Sequence changes in a minibinder against head completion/stabilization protein

The target is head completion/stabilization protein.

Target sequence: MLLNAPVTNSEVPNPDPERPNVSITDLLGTVRLDQSKGEPLLTEKILLAMDIINDQVLLLKIETETQIRKYKRAVCYEAAALISEENLDFDTTTNGQSRGENQQEKAQSLRRIVNHTIADLTNRKRNRVKLV

Starting binder sequence: DRTLAEMGFEPDEEDVALILELIELDEKYWSESERALYARVLALARANDEDFAEQVAEAVREYARKQGMDEENTEFYAELIRNFIENEIADQ

The predicted pose of the binder on its target:
Amino acid sequence: MLLNAPVTNSEVPNPDPERPNVSITDLLGTVRLDQSKGEPLLTEKILLAMDIINDQVLLLKIETETQIRKYKRAVCYEAAALISEENLDFDTTTNGQSRGENQQEKAQSLRRIVNHTIADLTNRKRNRVKLV
Amino acid sequence: DRTLAEMGFEPDEEDVALILELIELDEKYWSESERALYARVLALARANDEDFAEQVAEAVREYARKQGMDEENTEFYAELIRNFIENEIADQ
Repeated sequence: MLLNAPVTNSEVPNPDPERPNVSITDLLGTVRLDQSKGEPLLTEKILLAMDIINDQVLLLKIETETQIRKYKRAVCYEAAALISEENLDFDTTTNGQSRGENQQEKAQSLRRIVNHTIADLTNRKRNRVKLV
Repeated sequence: DRTLAEMGFEPDEEDVALILELIELDEKYWSESERALYARVLALARANDEDFAEQVAEAVREYARKQGMDEENTEFYAELIRNFIENEIADQ
């Protein structure tokens, strides 16, 4: 009778009901991913990423449009880092360098962005805000 | 979406340093090729064209290719840099 794939079938419910949901569309719009990834893996990594980010913003209320956008992007960058770590054993095309080292470097770069975004959300880098 | 310039975004040397940190450029003691990339990105920031993010992404592609990076990884870092500029630096 009813389809279990509703109109927003890419949306992943937040384990914390007071936090924004994040969709697969949000992830794919934030970070370029390998097209071989299926929705169950993306869903799983978004769920894990939400848990990780929620621990880093535990007391912060995510209420404004800007806060919601930054929270969602932090989740997406973290999910992409988790996906990169999942890829450690699958790519055999890299010559002269281990595939695992490439994926770890990608995960590190993604997590640098997560750390920047969380610091911005929590106002830890106020001295770096440009006057506009 | 509005362009970076329409949002009042004017990248400075600190923004350039943050951008290049994503590809692990050490600001203290750079090789000649790293200095060239920094100088190029700084010049793009001072020009501040509406295509700044894509111009930096292209500079990163050229740098990565010269370092011997394959095309898949080259595009990953170029797109990461472009998205970082548009989403995390300009969206303040």

Nothing here has been assayed, so all structures and effects on binding are computed predictions.

The first candidate, E14Q/F76D, is predicted to underperform the starting sequence by a wide margin. Binder E14 originally forms a salt bridge with target R128, while binder F76 lies against target K106 and L110. The variant cannot be placed reliably on the target. A short, charged aspartate seems a poor partner for leucine, but either change could be responsible.

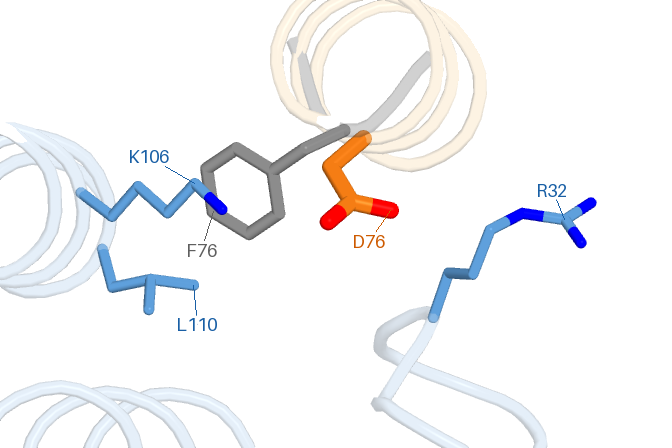
F76D laid onto the parent's pose near target R32, K106 and L110, with the old side chain gray, the new one orange and target residues blue. Throughout, dashed lines are the polar contacts of just the one model drawn; the description keeps to bonds found in a majority of the models.

P11Y, compared with the parent sequence, is predicted to preserve affinity. Neither proline nor tyrosine makes a lasting target contact from this binder loop, so the ring has little to offer and is not kept.

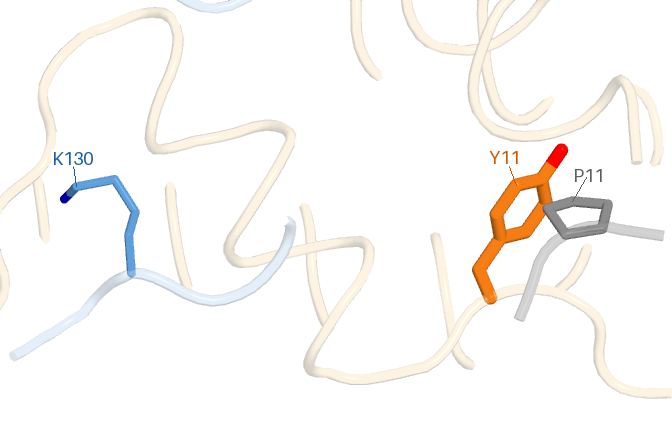
P11Y with target K130.

The F84M/D91Q variant probably binds worse, going by the prediction. In binder helix 4, F84 rests on target I113 and H116, and D91 pairs with target R69 and R73. With no dependable pose for the variant, I can only infer a cost from losing the ring, the charge or both.

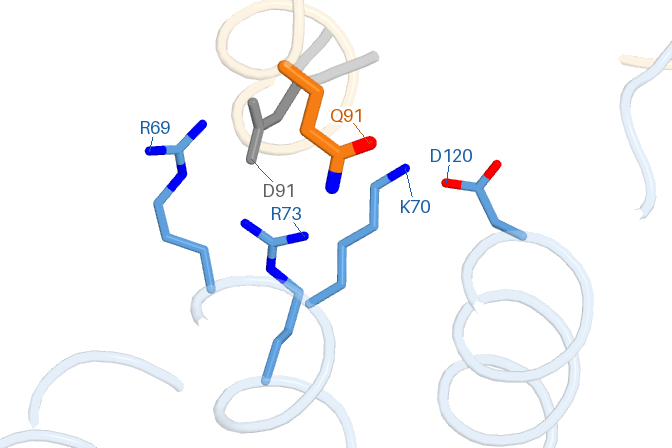
D91Q with target R69, K70, R73 and D120.

Predicted binding with E10Q holds. This binder loop position has no stable contact before or after. Elsewhere, the hydrogen bonds from binder N83 and N87 to target T30 and R73 disappear, which suggests they are dispensable. The parent sequence stays.

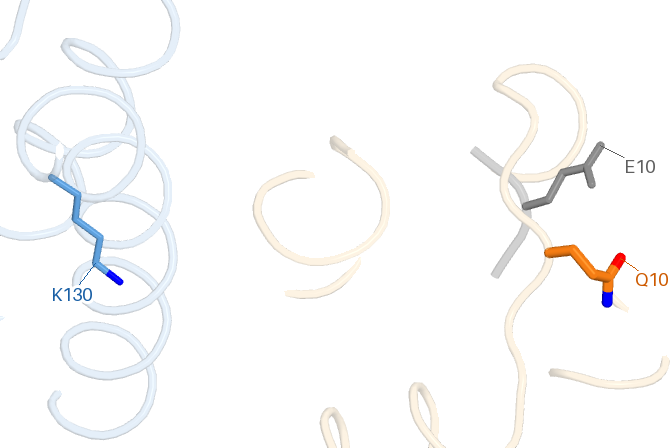
E10Q with target K130.

If I had to sum up the prediction for E79D in a word, it'd be neutral. The helix 4 glutamate both leans on target R32 and forms a salt bridge with it. The shorter aspartate keeps only the bridge, so charge seems to matter more than reach. The change is not kept.

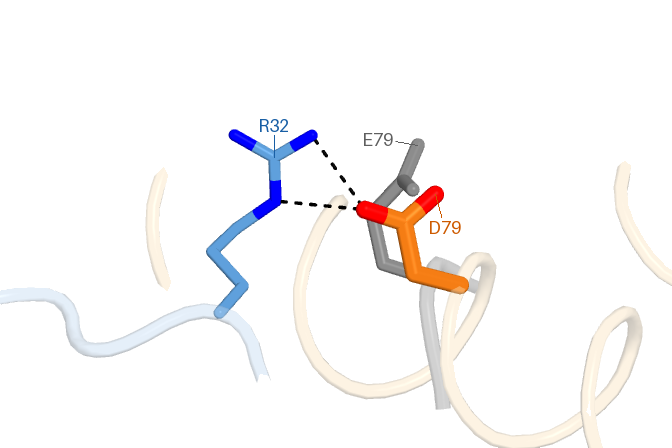
E79D with target R32.

The F76E/D91E variant is expected to bind far less tightly than the parent sequence, and its position on the target is uncertain. Binder residue 91 keeps the charge that pairs with target R69 and R73, whereas residue 76 trades its ring on target K106 and L110 for an acid. I suspect the latter, though this pair cannot prove it.

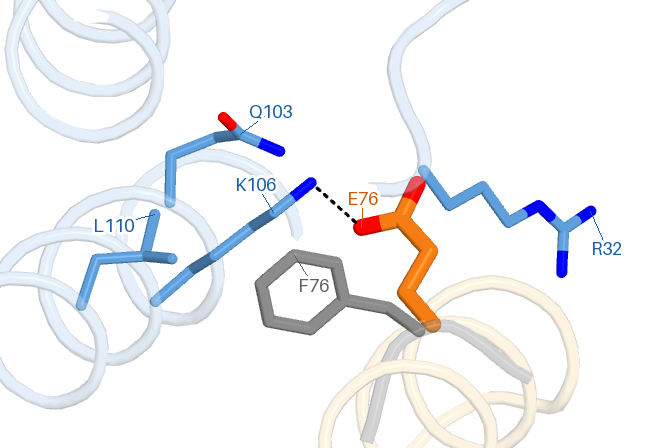
F76E with target R32, Q103, K106 and L110.

N87R/E88D underperforms the parent sequence in the prediction. Both helix 4 residues originally touch target R73, E88 through a salt bridge. Binder E88 also sits against target Y77 and I113 and hydrogen bonds to target T117. No clear pose emerges, but the new arginine could repel R73, and the shorter acid could fall short of its partners.

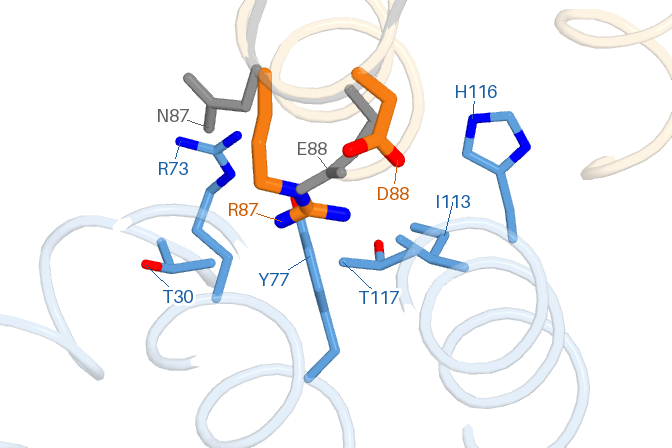
N87R/E88D laid onto the parent's pose, with target T30, R73, Y77, I113, H116 and T117.

L18I/F76M, compared with the parent sequence, is predicted to reduce affinity sharply. Binder L18, in helix 1, only grazes target H116 and R128, while binder F76 covers target K106 and L110. The new contacts cannot be read with confidence. Both replacements are hydrophobic, so shape may matter at one or both sites.

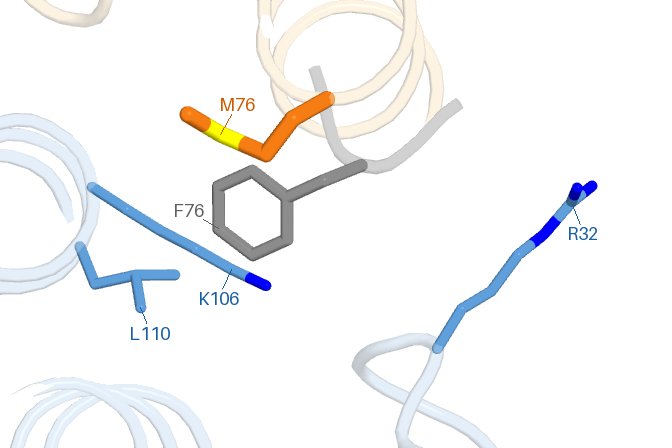
F76M with target R32, K106 and L110.

The N73D/F76E variant probably binds much worse, as modelled, and finds no settled pose. Binder N73 normally hydrogen bonds to target K106, next to the F76 ring. Acids beside a lysine might look attractive, but they presumably cannot replace nonpolar packing against that lysine and target L110.

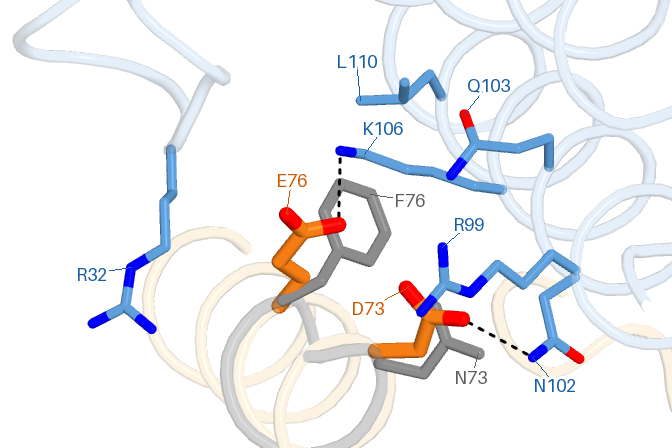
N73D/F76E with target R32, R99, N102, Q103, K106 and L110.

Predicted binding with Y77R worsens. The binder's Y77, in helix 4, only brushes target N102, E105, K106 and S109, and the variant has no trustworthy pose. Those light contacts do not really explain the loss, although a positive charge near K106 might be unwelcome.

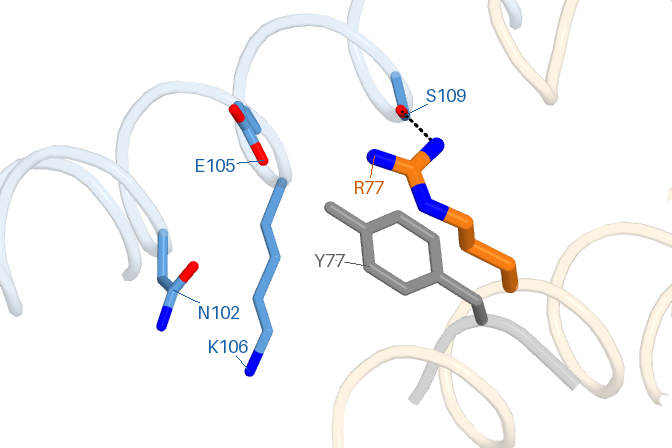
Binder Y77R with target N102, E105, K106 and S109.

In a word, the prediction for E14Q alone is neutral. This helix 1 change gives up the packing and salt bridge with target R128 at no evident cost, which points to F76D as the main problem in the first candidate. The starting sequence remains the parent.

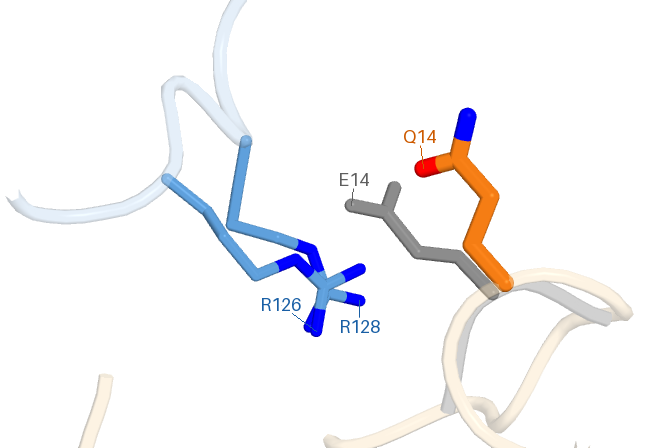
E14Q with target R126 and R128.

The L18Y/Q92I variant is expected to bind much less tightly than the parent sequence. Binder L18 skims target H116 and R128, and the binder's terminal Q92 skims target K70, R128 and V129. Such marginal contacts do not account for the drop, and without a reliable pose I cannot say how either new side chain sits.

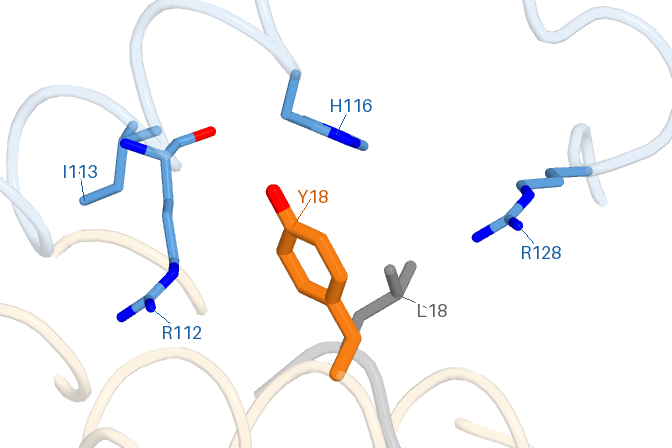
L18Y laid onto the parent's pose, with target R112, I113, H116 and R128.

L22I is predicted to outperform the parent sequence. The helix 1 leucine meets target I113 and hydrogen bonds through its backbone to target S109. Isoleucine keeps both contacts and also rests against target R112. Moving the branch closer to the backbone apparently suits this stretch of target helix, and L22I is carried forward.

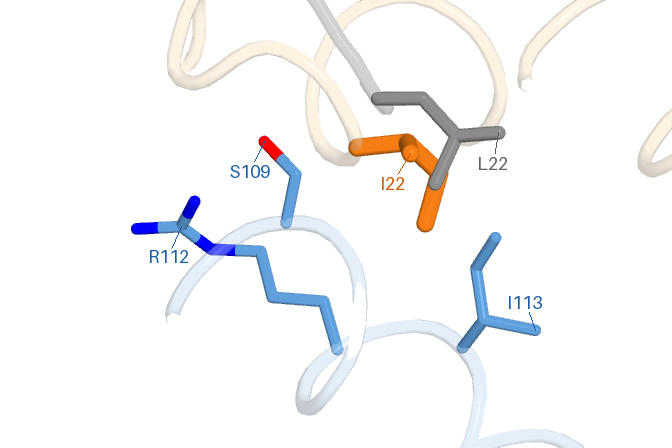
L22I with target S109, R112 and I113.

L18F, compared with this new parent sequence, is predicted to enhance affinity greatly. Where leucine hardly reaches target H116, phenylalanine packs against it, plausibly because a flat ring offers histidine more surface. The binder also shifts: its E24 and E88 gain hydrogen bonds to target S109 and H116 respectively, while its I22 stops packing against target R112 and its N73 and Y77 lose contacts with target K106. The benefit may therefore extend beyond the ring itself. L18F joins the parent sequence.

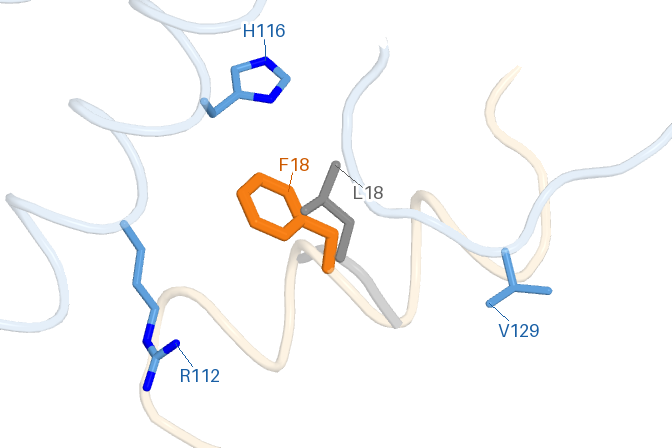
L18F with target R112, H116 and V129.

The E24H/E75W variant probably binds about equally, according to the prediction. In helix 1, histidine gives up the salt bridge to target R112, keeps a hydrogen bond to target S109 and picks up contacts with target E105 and Q108. In helix 4, tryptophan lies on target R32 as the glutamate does. It looks like an even trade, and neither change is kept.

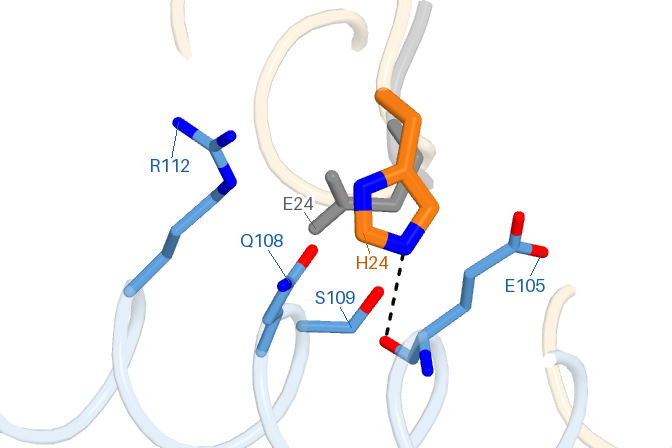
E24H with target E105, Q108, S109 and R112.

Computed binding with E24L/N87D holds. Binder residue 24 exchanges its hydrogen bonds to target S109 and salt bridge to target R112 for a backbone hydrogen bond to R112. Binder D87 stays against target R73 and adds a salt bridge. The effects may cancel or may both be small, and the parent sequence stands.

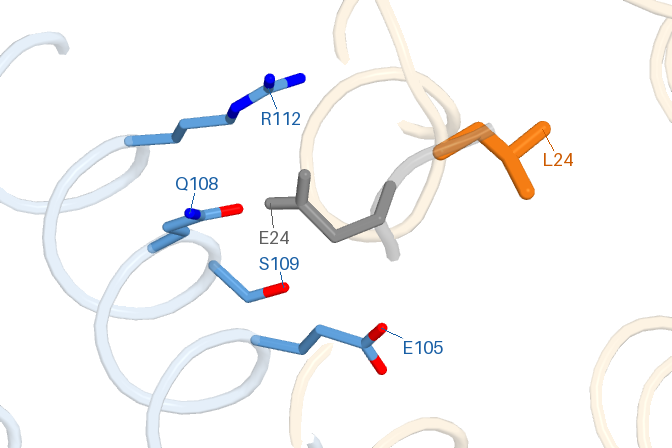
E24L with target E105, Q108, S109 and R112.

My one word for the predicted effect of D15F would be neutral. Neither side chain engages the target consistently from this helix 1 position, so the added ring seems to have nothing to work with. It is left out.

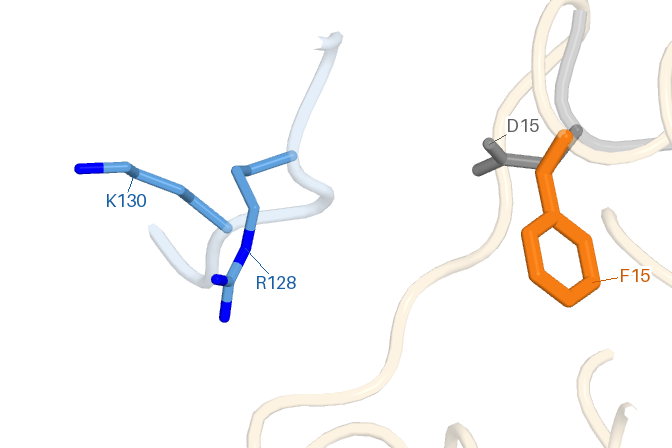
D15F with target R128 and K130.

The F84I variant is expected to bind less tightly than the parent sequence. Binder F84 spans target I113 and H116, but isoleucine reaches only I113, so the larger ring is probably needed to cover both. Binder E24 also ends up near the like-charged target E105 and loses a hydrogen bond to the backbone of target S109, which may add to the cost.

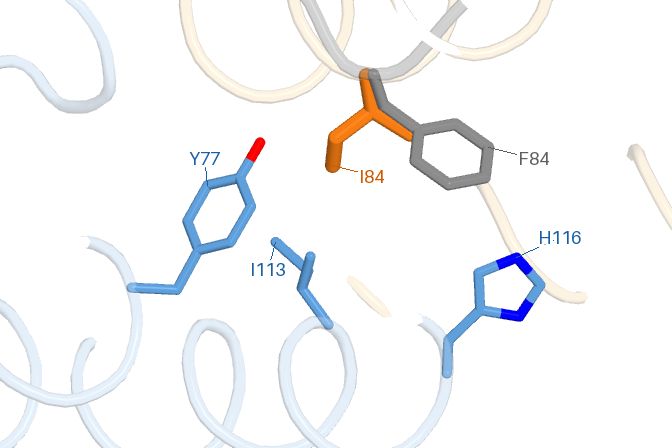
F84I with target Y77, I113 and H116.

D1S/L25G comes out ahead of the parent sequence in the prediction, and both changes are kept. Binder residue 1 has no lasting target contact either way. Nor does the binder's loop residue L25, but glycine there lightly touches target R112. The backbone of binder I22 gains a hydrogen bond to that arginine, while binder E24 loses its bonds to target S109 and R112. Glycine's flexibility may let the backbone settle around R112, though neither change is tried alone.

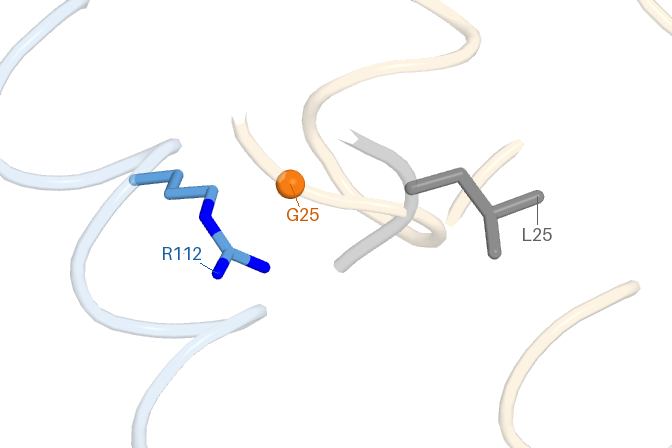
L25G with target R112, the previous binder laid onto the new pose.

The best design overall is D1S/L18F/L22I/L25G, with a confidently modelled interface and far better predicted binding than the start.

Final sequence: SRTLAEMGFEPDEEDVAFILEIIEGDEKYWSESERALYARVLALARANDEDFAEQVAEAVREYARKQGMDEENTEFYAELIRNFIENEIADQ

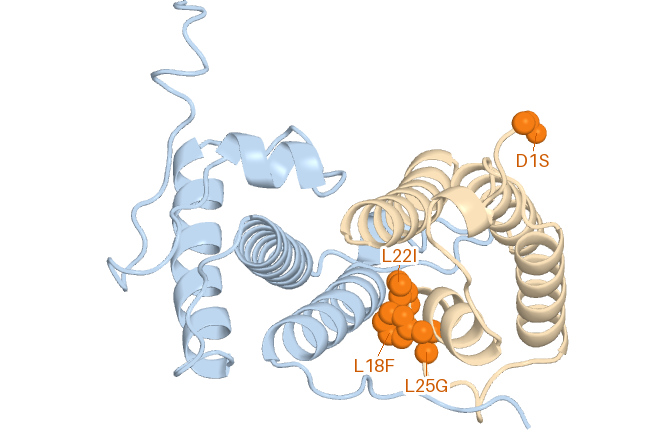
The final complex, with the target pale blue, the binder pale orange and side chains that differ from the start as orange spheres.

For this target, the predictions favor well-shaped hydrophobic side chains along the target helix from K106 to H116. Binder helix 1 supplies F18 against target H116 and I22 against target I113, along with backbone hydrogen bonds to target S109 and R112, possibly helped by glycine at binder position 25. Binder helix 4 supplies F76 against target K106 and L110, L80 against target Y77 and I113, and F84 across target I113 and H116. Around that core, binder N73 hydrogen bonds to target K106, either acid at binder position 79 pairs with target R32, and binder D91 pairs with target R69 and R73.

On the binder, the predictions argue against isoleucine at 84, arginine at 77 and the N87R/E88D, F84M/D91Q and L18Y/Q92I pairs. They also favor leaving F76 alone, since every candidate replacing it fares far worse, albeit always with a second change. Binder positions 10, 11, 14, 15 and 24 tolerate the replacements tried, so I would give priority to phenylalanine at 18, 76 and 84 and isoleucine at 22.